The target was the KH-like domain of the GTPase Der from Moorella thermoacetica.

Target sequence: RRVATGTLNAVVREAVLLTPPPSVKGQEVKIYYATQVKVKPPTFVFFTNRPEGVHFSYQRYLENQLRQAFGFEGTPIRLIFRRGR

Starting binder sequence: QSVVEQFGDEFVGMFPSYEAAAENLVEALEPDDGDSKKEAKSIKKQRKGAKKLLKKIRKGKVSDADAHAQLKAAFLAHFGDVLDEILAQADAEQ

This is the structural model for those sequences.
Amino acid sequence: RRVATGTLNAVVREAVLLTPPPSVKGQEVKIYYATQVKVKPPTFVFFTNRPEGVHFSYQRYLENQLRQAFGFEGTPIRLIFRRGR
Amino acid sequence: QSVVEQFGDEFVGMFPSYEAAAENLVEALEPDDGDSKKEAKSIKKQRKGAKKLLKKIRKGKVSDADAHAQLKAAFLAHFGDVLDEILAQADAEQ
């Protein structure tokens, strides 16, 4: 299943507003843009200023938000966190 | 058009306005400590261009078609290579 990029970013933006990522070393962690890069397994890239600062617990939170919004029951999903450069 | 160019159209189209898309690009082009000397130079130039585009959009001095095209070009100049890399890596892991 492919999720439309606009819909994905709306869900991610709402998830971040509800529970912002914790700051890392006093620096805010921002997620600029997300898109689905693969369908099988569903794979999503999140562009952030601090990919190393998106800790495992927050990655689980984002995964749960994606599952709640889009399903993917019984399917592993992959999250990739990268700088834009 | 390529998959990466399609991502560019989707990026521009997902914001409620071209102003919002431009604001996001300016924020993403903030210099950071991870930048090499070459990257820092390129990022400063890209950010300057994005700020100019943002000003034109805010003043209503650019058509909708031109705003979309220039925002798409700015997106690809910044994110295009990384997206190509990610897509190639995702295919290799299949």
């Amino acid at each position: 299943r492919r999720v439309a990029t606009g819909t994905l970013n709306a869900v991610v933006r709402e998830a971040v507003l509800l529970t912002p990522p914790p700051s890392v070393k006093g620096q805010e962690v921002k997620i600029y843009y997300a898109t689905q890069v693969k369908v099988k397994p569903p794979t999503f890239v999140f562009f952030t200023n601090r990919p190393e600062g998106v800790h495992f617990s927050y990655q689980r939170y984002l995964e749960n938000q994606l599952r709640q919004a889009f399903g993917f029951e019984g399917t592993p999903i992959r999250l990739i966190f990268r700088r834009g450069r | 058009q390529s998959v990466v160019e399609q991502f560019g159209d989707e990026f521009v189209g997902m914001f409620p306005s071209y102003e919002a898309a431009a604001e996001n690009l300016v924020e993403a082009l903030e210099p950071d400590d991870g930048d090499s000397k070459k990257e820092a130079k390129s990022i400063k130039k890209q950010r300057k261009g994005a700020k100019k585009l943002l000003k034109k959009i805010r003043k209503g001095k650019v058509s909708d078609a031109d705003a979309h095209a220039q925002l798409k070009a700015a997106f690809l100049a910044h994110f295009g290579d990384v997206l190509d890399e990610i897509l190639a890596q995702a295919d290799a892991e299949q």

All structures and binding effects described here were predicted by computation, not measured.

The P31E mutation was predicted to hurt binding relative to the parent (the best design so far, here the starting binder). In a binder loop, Pro31 had only grazed target Arg85, whereas Glu31 lay against target Tyr32, formed a salt bridge with Lys30 and hydrogen-bonded to Asn49. However, the backbone of binder Ala28 and Glu30 lost its hydrogen bonds to target Arg85, which may have outweighed these gains. The parent was retained.

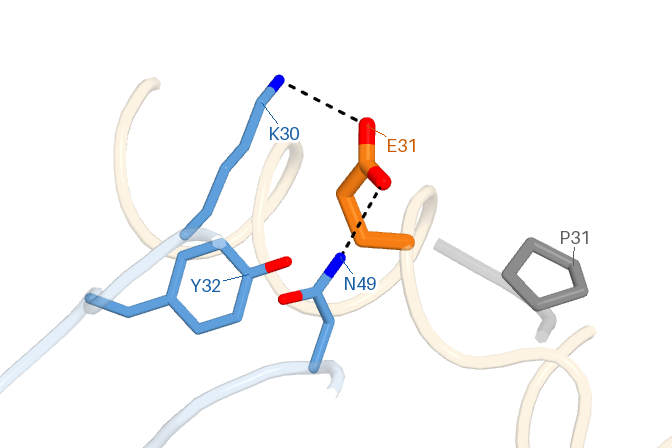
P31E beside target Lys30, Tyr32 and Asn49, with the old binder overlaid on the new pose, the old side chain gray, the new one orange and target residues blue. Dashes in these pictures mark polar contacts in a single prediction; the text counts only contacts that most of the models share.

For I43Y+F79Y, predicted affinity was greatly improved, and this design became the parent. In binder helix 3, Tyr43 kept the contact of Ile43 with target Arg85 and added a hydrogen bond to the Gly84 backbone. In helix 4, Tyr79 still lay against target Phe47 and Gly84 but also reached Tyr33. A ring tipped with a hydroxyl plausibly suited this mixture of aromatic side chains and exposed backbone, although the design did not separate the two mutations.

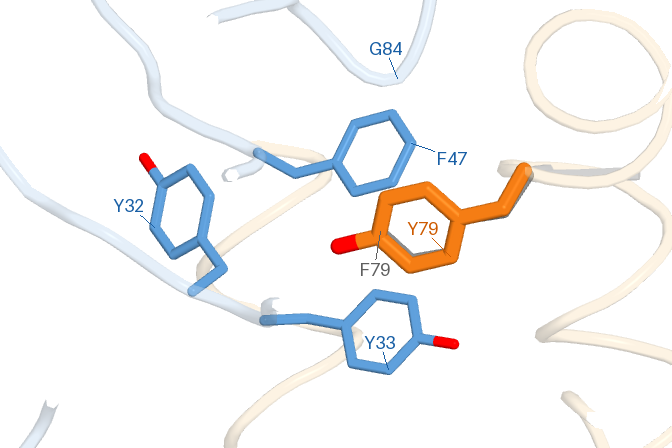
F79Y with target Tyr32, Tyr33, Phe47 and Gly84.

Between the parent and A28G+Y43I, neither was the better predicted binder, so the parent was kept. Gly28 in binder helix 2 lost most of the contact that alanine had made with target Tyr32, and Ile43 gave up target Gly84 while still touching Arg85. That Tyr43 could be reverted hinted that Tyr79 had supplied much of the preceding gain, though the accompanying A28G left this uncertain.

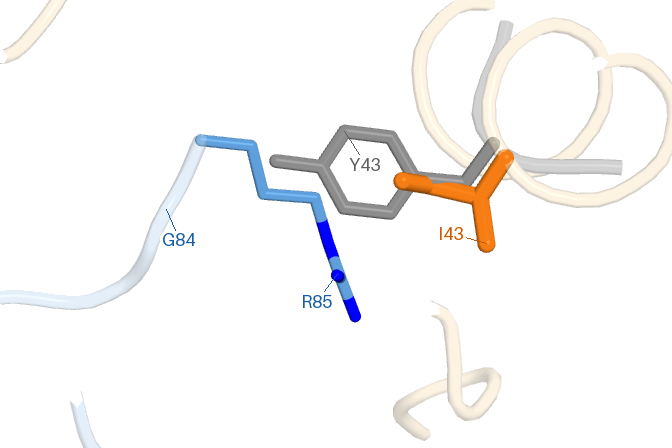
Y43I with target Gly84 and Arg85.

N24W+Y43E was predicted to underperform the parent by a wide margin and was discarded. In binder helix 2, Trp24 rested on target Tyr32 and Tyr33 but lacked the hydrogen bond that asparagine had made to the Tyr32 backbone. Binder Glu43 formed a salt bridge with target Arg85 in place of the tyrosine's packing and its bond to Gly84. Losing hydrogen bonds to the target backbone may have been costly, as may the separation of binder Glu27 from target Lys30 and Tyr32.

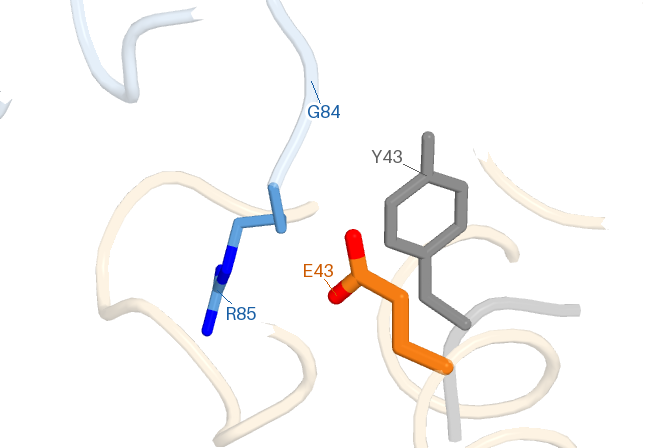
Y43E with target Gly84 and Arg85.

A90L produced tighter predicted binding than the parent and was carried forward. Near the end of binder helix 4, Ala90 had made a backbone hydrogen bond to target Lys38; Leu90 instead nestled against Val37 and Lys38 on that target strand. The larger nonpolar side chain probably covered the valine and the aliphatic stem of the lysine better, even though binder Ile86 lost contact with target Val37.

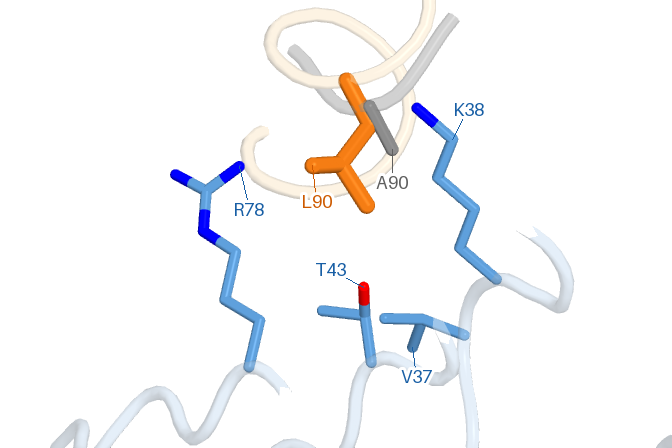
A90L with target Val37, Lys38, Thr43 and Arg78.

The D32T design was expected to bind about as strongly as the parent and was not adopted. Asp32 in the binder loop had formed a hydrogen bond with target Asn49 and a salt bridge with Arg50, whereas threonine hydrogen-bonded to target Arg83. The loop apparently could exchange polar partners at little cost.

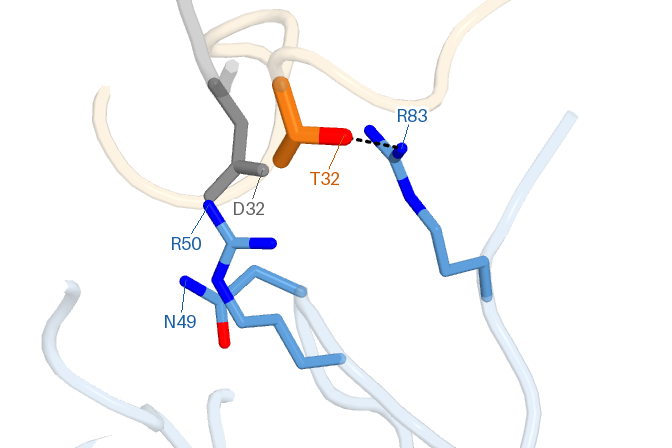
D32T with target Asn49, Arg50 and Arg83.

E10D+H78V appeared to hurt binding in the model, and the parent stood. In binder helix 1, Glu10 had touched and hydrogen-bonded to target Thr5, which the shorter aspartate scarcely reached, and its salt bridge to target Arg2 also disappeared. In helix 4, Val78 still touched target Arg85 but lost the histidine's contact with Gly84 and its main-chain hydrogen bond to Arg85. Reduced reach at either position could have accounted for the decline.

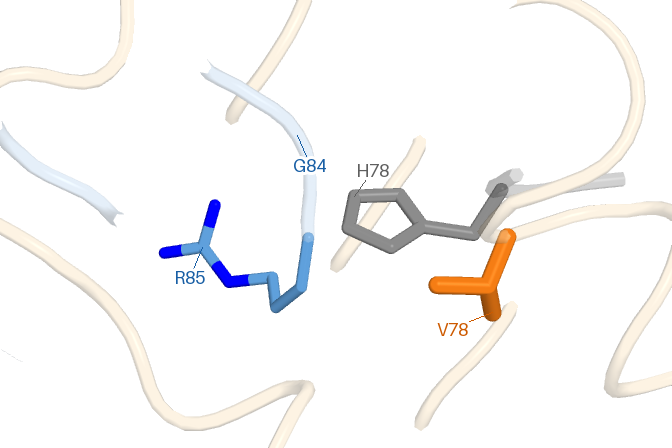
H78V with target Gly84 and Arg85.

Predicted affinity for F7M+G34A was slightly improved, making it the new parent. Phe7 in binder helix 1 had rested on target Val37, while methionine only brushed Tyr33, Thr35, Gln36 and Val37. In the binder loop, Gly34 had grazed target Arg50, and Ala34 made no steady contact. These contacts did not explain the small gain, though an indirect effect was possible, since neighboring binder Asp33 engaged target Asn49 and Arg50 in place of Asp32.

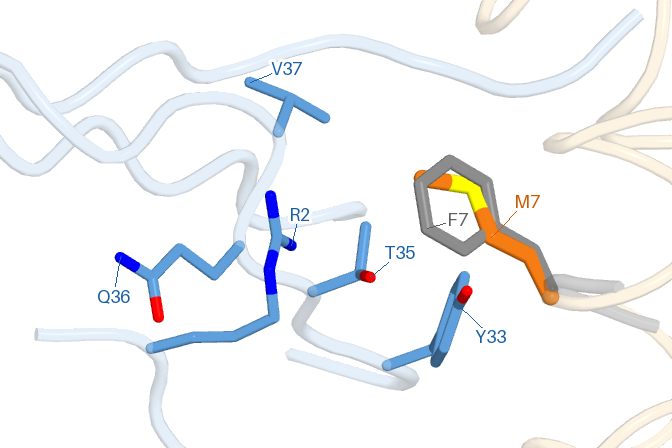
F7M with target Arg2, Tyr33, Thr35, Gln36 and Val37.

Of the parent and D33Q, neither was predicted to bind better, and Asp33 was kept. Gln33 in the binder loop preserved the contact with target Asn49 and the backbone hydrogen bond to Arg83, but lost the aspartate's salt bridge and hydrogen bond to Arg50. A negative charge here therefore seemed dispensable.

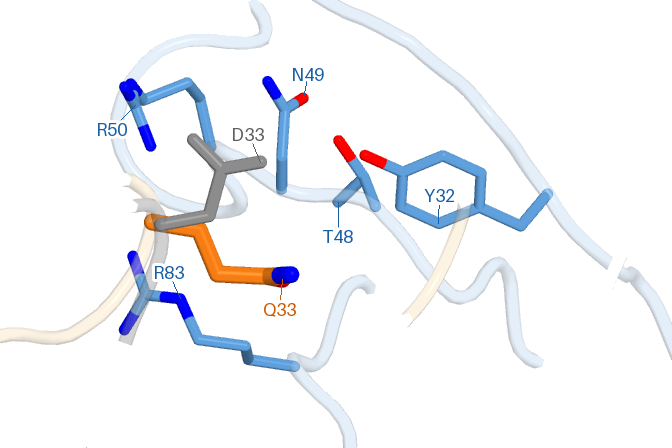
D33Q with target Tyr32, Thr48, Asn49, Arg50 and Arg83.

Y43R+H78V performed like the parent in predicted binding and was set aside. Binder Arg43 lost the tyrosine's hold on target Gly84 and Arg85 and placed a like charge near Arg83, while binder Val78 kept only the main-chain hydrogen bond to target Arg85. New salt bridges, from binder Asp32 to target Arg50 and Arg83 and from binder Asp81 to target Arg85, may have compensated.

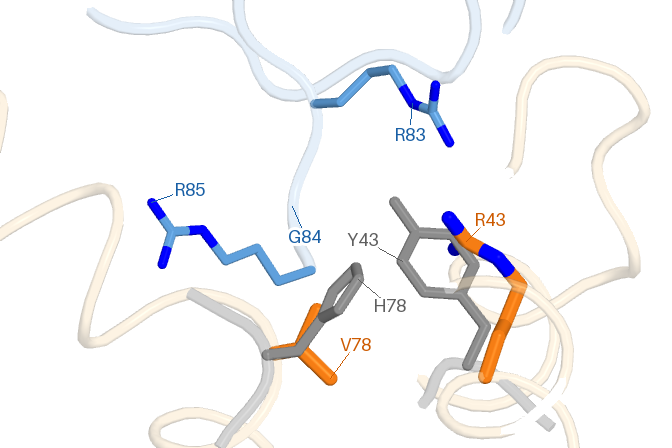
Y43R+H78V with target Arg83, Gly84 and Arg85.

Compared with the parent, H78G gave looser predicted binding, so His78 remained. Binder Gly78 preserved the main-chain hydrogen bond to target Arg85 but had no side chain to lay against Gly84 and Arg85. Binder Glu27 also lost contact with target Lys30 and Tyr32. This single mutation suggested that the histidine contributed, either through its own packing or by steadying the surrounding interface.

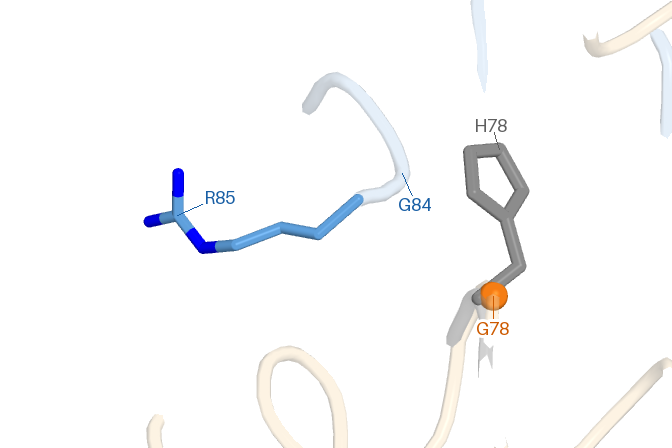
H78G with target Gly84 and Arg85.

N24I+V82E was computed to bind about as strongly as the parent, which was retained. Binder Ile24 could not reproduce the asparagine's hydrogen bond to the backbone of target Tyr32. In helix 4, Val82 had contacted target Phe47, Arg82, Gly84 and Arg85; glutamate stayed against Phe47 and Arg82 and formed salt bridges with both arginines. Either both mutations were tolerated, or a gain at one offset a loss at the other.

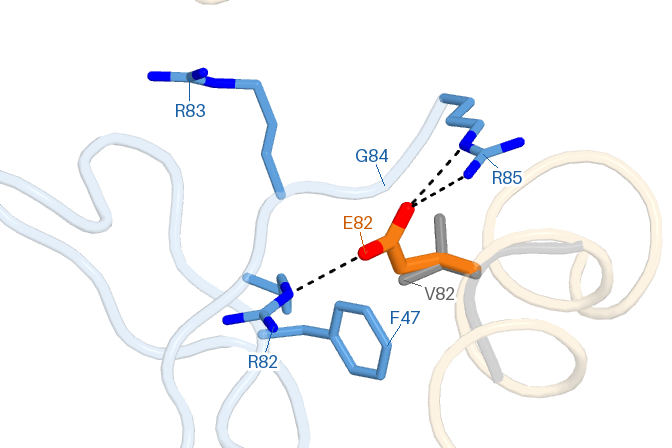
V82E with target Phe47, Arg82, Arg83, Gly84 and Arg85.

E10Y+N24I was predicted to impair binding and was dropped. Binder Tyr10 still touched target Thr5 but lacked the glutamate's hydrogen bond, and binder Ile24 again only skimmed target Tyr32. Binder Tyr79 also parted from target Tyr33. Because N24I had been tolerated alongside V82E, E10Y was the likelier cause, unless Glu82 had masked a cost of Ile24.

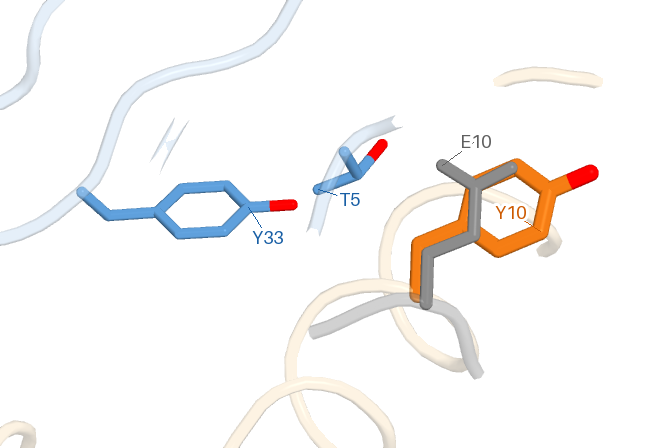
E10Y with target Thr5 and Tyr33.

With E10Q+D35S, predicted affinity was essentially unaltered, and the parent was kept. Binder Gln10, similar in length to glutamate, preserved both the contact and the hydrogen bond with target Thr5. In the binder loop, Ser35 stayed against target Arg83 without the aspartate's salt bridge. Taken with the aspartate and tyrosine variants, this suggested that reach and hydrogen bonding mattered more than charge at position 10.

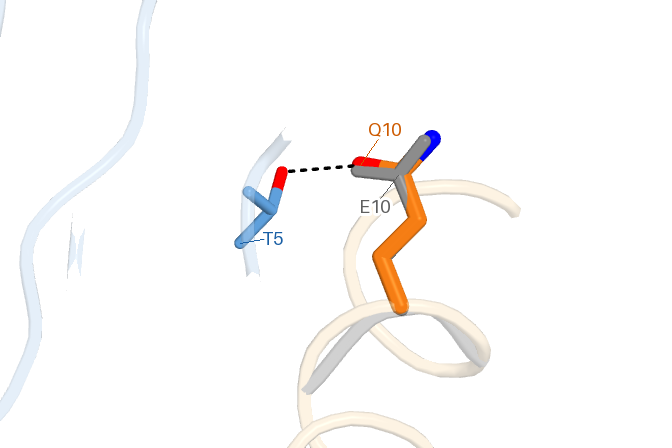
E10Q with target Thr5.

Neither D35L+V82A nor the parent emerged as the better predicted binder, so the parent stayed. Binder Leu35 remained in contact with target Arg83 but could not form a salt bridge, and binder Ala82 retained only target Phe47 among the valine's partners. The charge at position 35 and the wider contacts of Val82 thus appeared to add little.

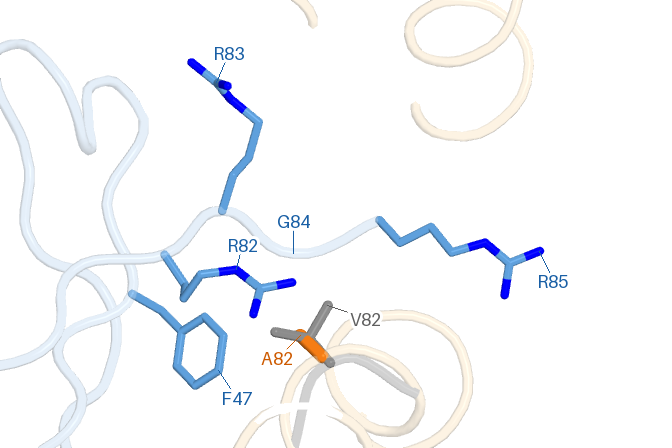
V82A with target Phe47, Arg82, Arg83, Gly84 and Arg85.

H78M+V82A fell short of the parent in predicted binding and was not carried forward. Binder Met78 kept the main-chain hydrogen bond to target Arg85 but not the histidine's packing against Gly84 and Arg85, and binder Ala82 again touched only target Phe47. As with H78G, binder Glu27 disengaged from target Lys30 and Tyr32. Since V82A had been tolerated with D35L, loss of the histidine was the more probable cause.

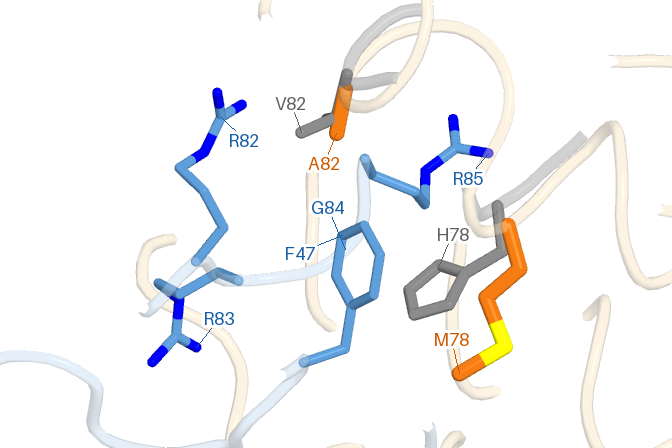
H78M+V82A with target Phe47, Arg82, Arg83, Gly84 and Arg85.

E27D+D35L yielded predicted binding roughly equivalent to that of the parent, which was retained. In binder helix 2, the shorter Asp27 maintained the glutamate's salt bridge to target Lys30 and its contact with Tyr32, so either acid seemed adequate. Binder Leu35 once more lay against target Arg83, with no evident penalty for the missing salt bridge.

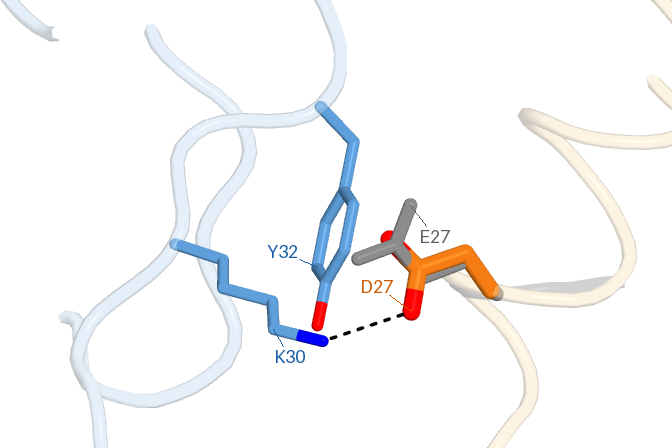
E27D with target Lys30 and Tyr32.

The E39D design was predicted to bind about as strongly as the parent and was not adopted. In binder helix 3, Glu39 had made only glancing contact with target Arg85, whereas Asp39 settled against it. This modest change preserved the charge and apparently added too little to matter.

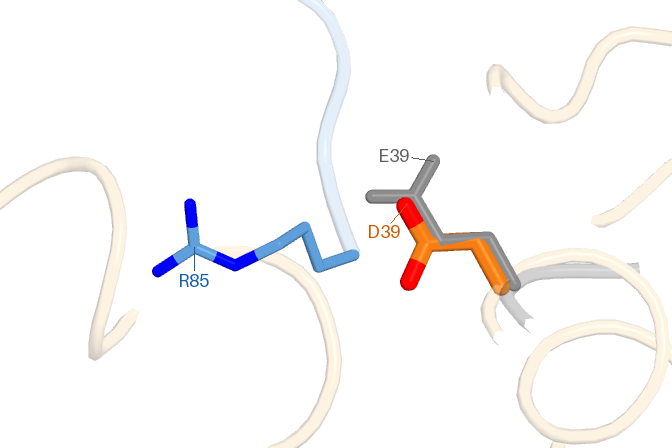
E39D with target Arg85.

The best design overall carried F7M+G34A+I43Y+F79Y+A90L. It was predicted to bind far better than the starting binder, and its interface was modelled with confidence.

Final binder sequence: QSVVEQMGDEFVGMFPSYEAAAENLVEALEPDDADSKKEAKSYKKQRKGAKKLLKKIRKGKVSDADAHAQLKAAFLAHYGDVLDEILAQLDAEQ

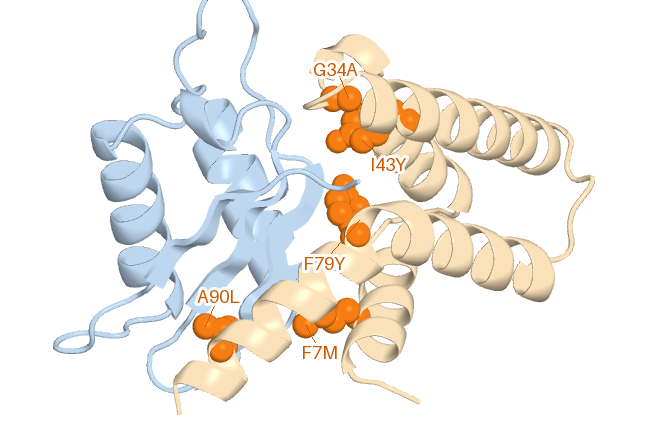
The final complex, with the target pale blue, the binder pale orange and side chains that differ from the start shown as orange spheres.

For this target, the predictions favored a binder whose helix 4 covered the exposed strands with aromatic and aliphatic side chains. Binder Phe75, Tyr79 and Leu83 met the patch formed by target Tyr33 and Phe47, binder Ile86 met target Val45 and Ile80, and binder Leu87 and Leu90 met target Val37. Leucine was preferred to alanine at position 90, and the largest gain came with tyrosines at 43 and 79 together, Tyr79 probably mattering more. The predictions also favored binder His78 against target Gly84 and Arg85, and glutamate or glutamine at binder position 10 to hydrogen-bond with target Thr5. Either acid served at binder position 27, opposite target Lys30, while binder positions 32, 33, 35, 39 and 82 seemed permissive.

The binder changes to avoid were P31E, N24W+Y43E, probably aspartate or tyrosine at position 10, and replacement of His78, which was tolerated only alongside Y43R. Although the target site was rich in basic residues, no design that introduced a new acidic side chain improved predicted binding.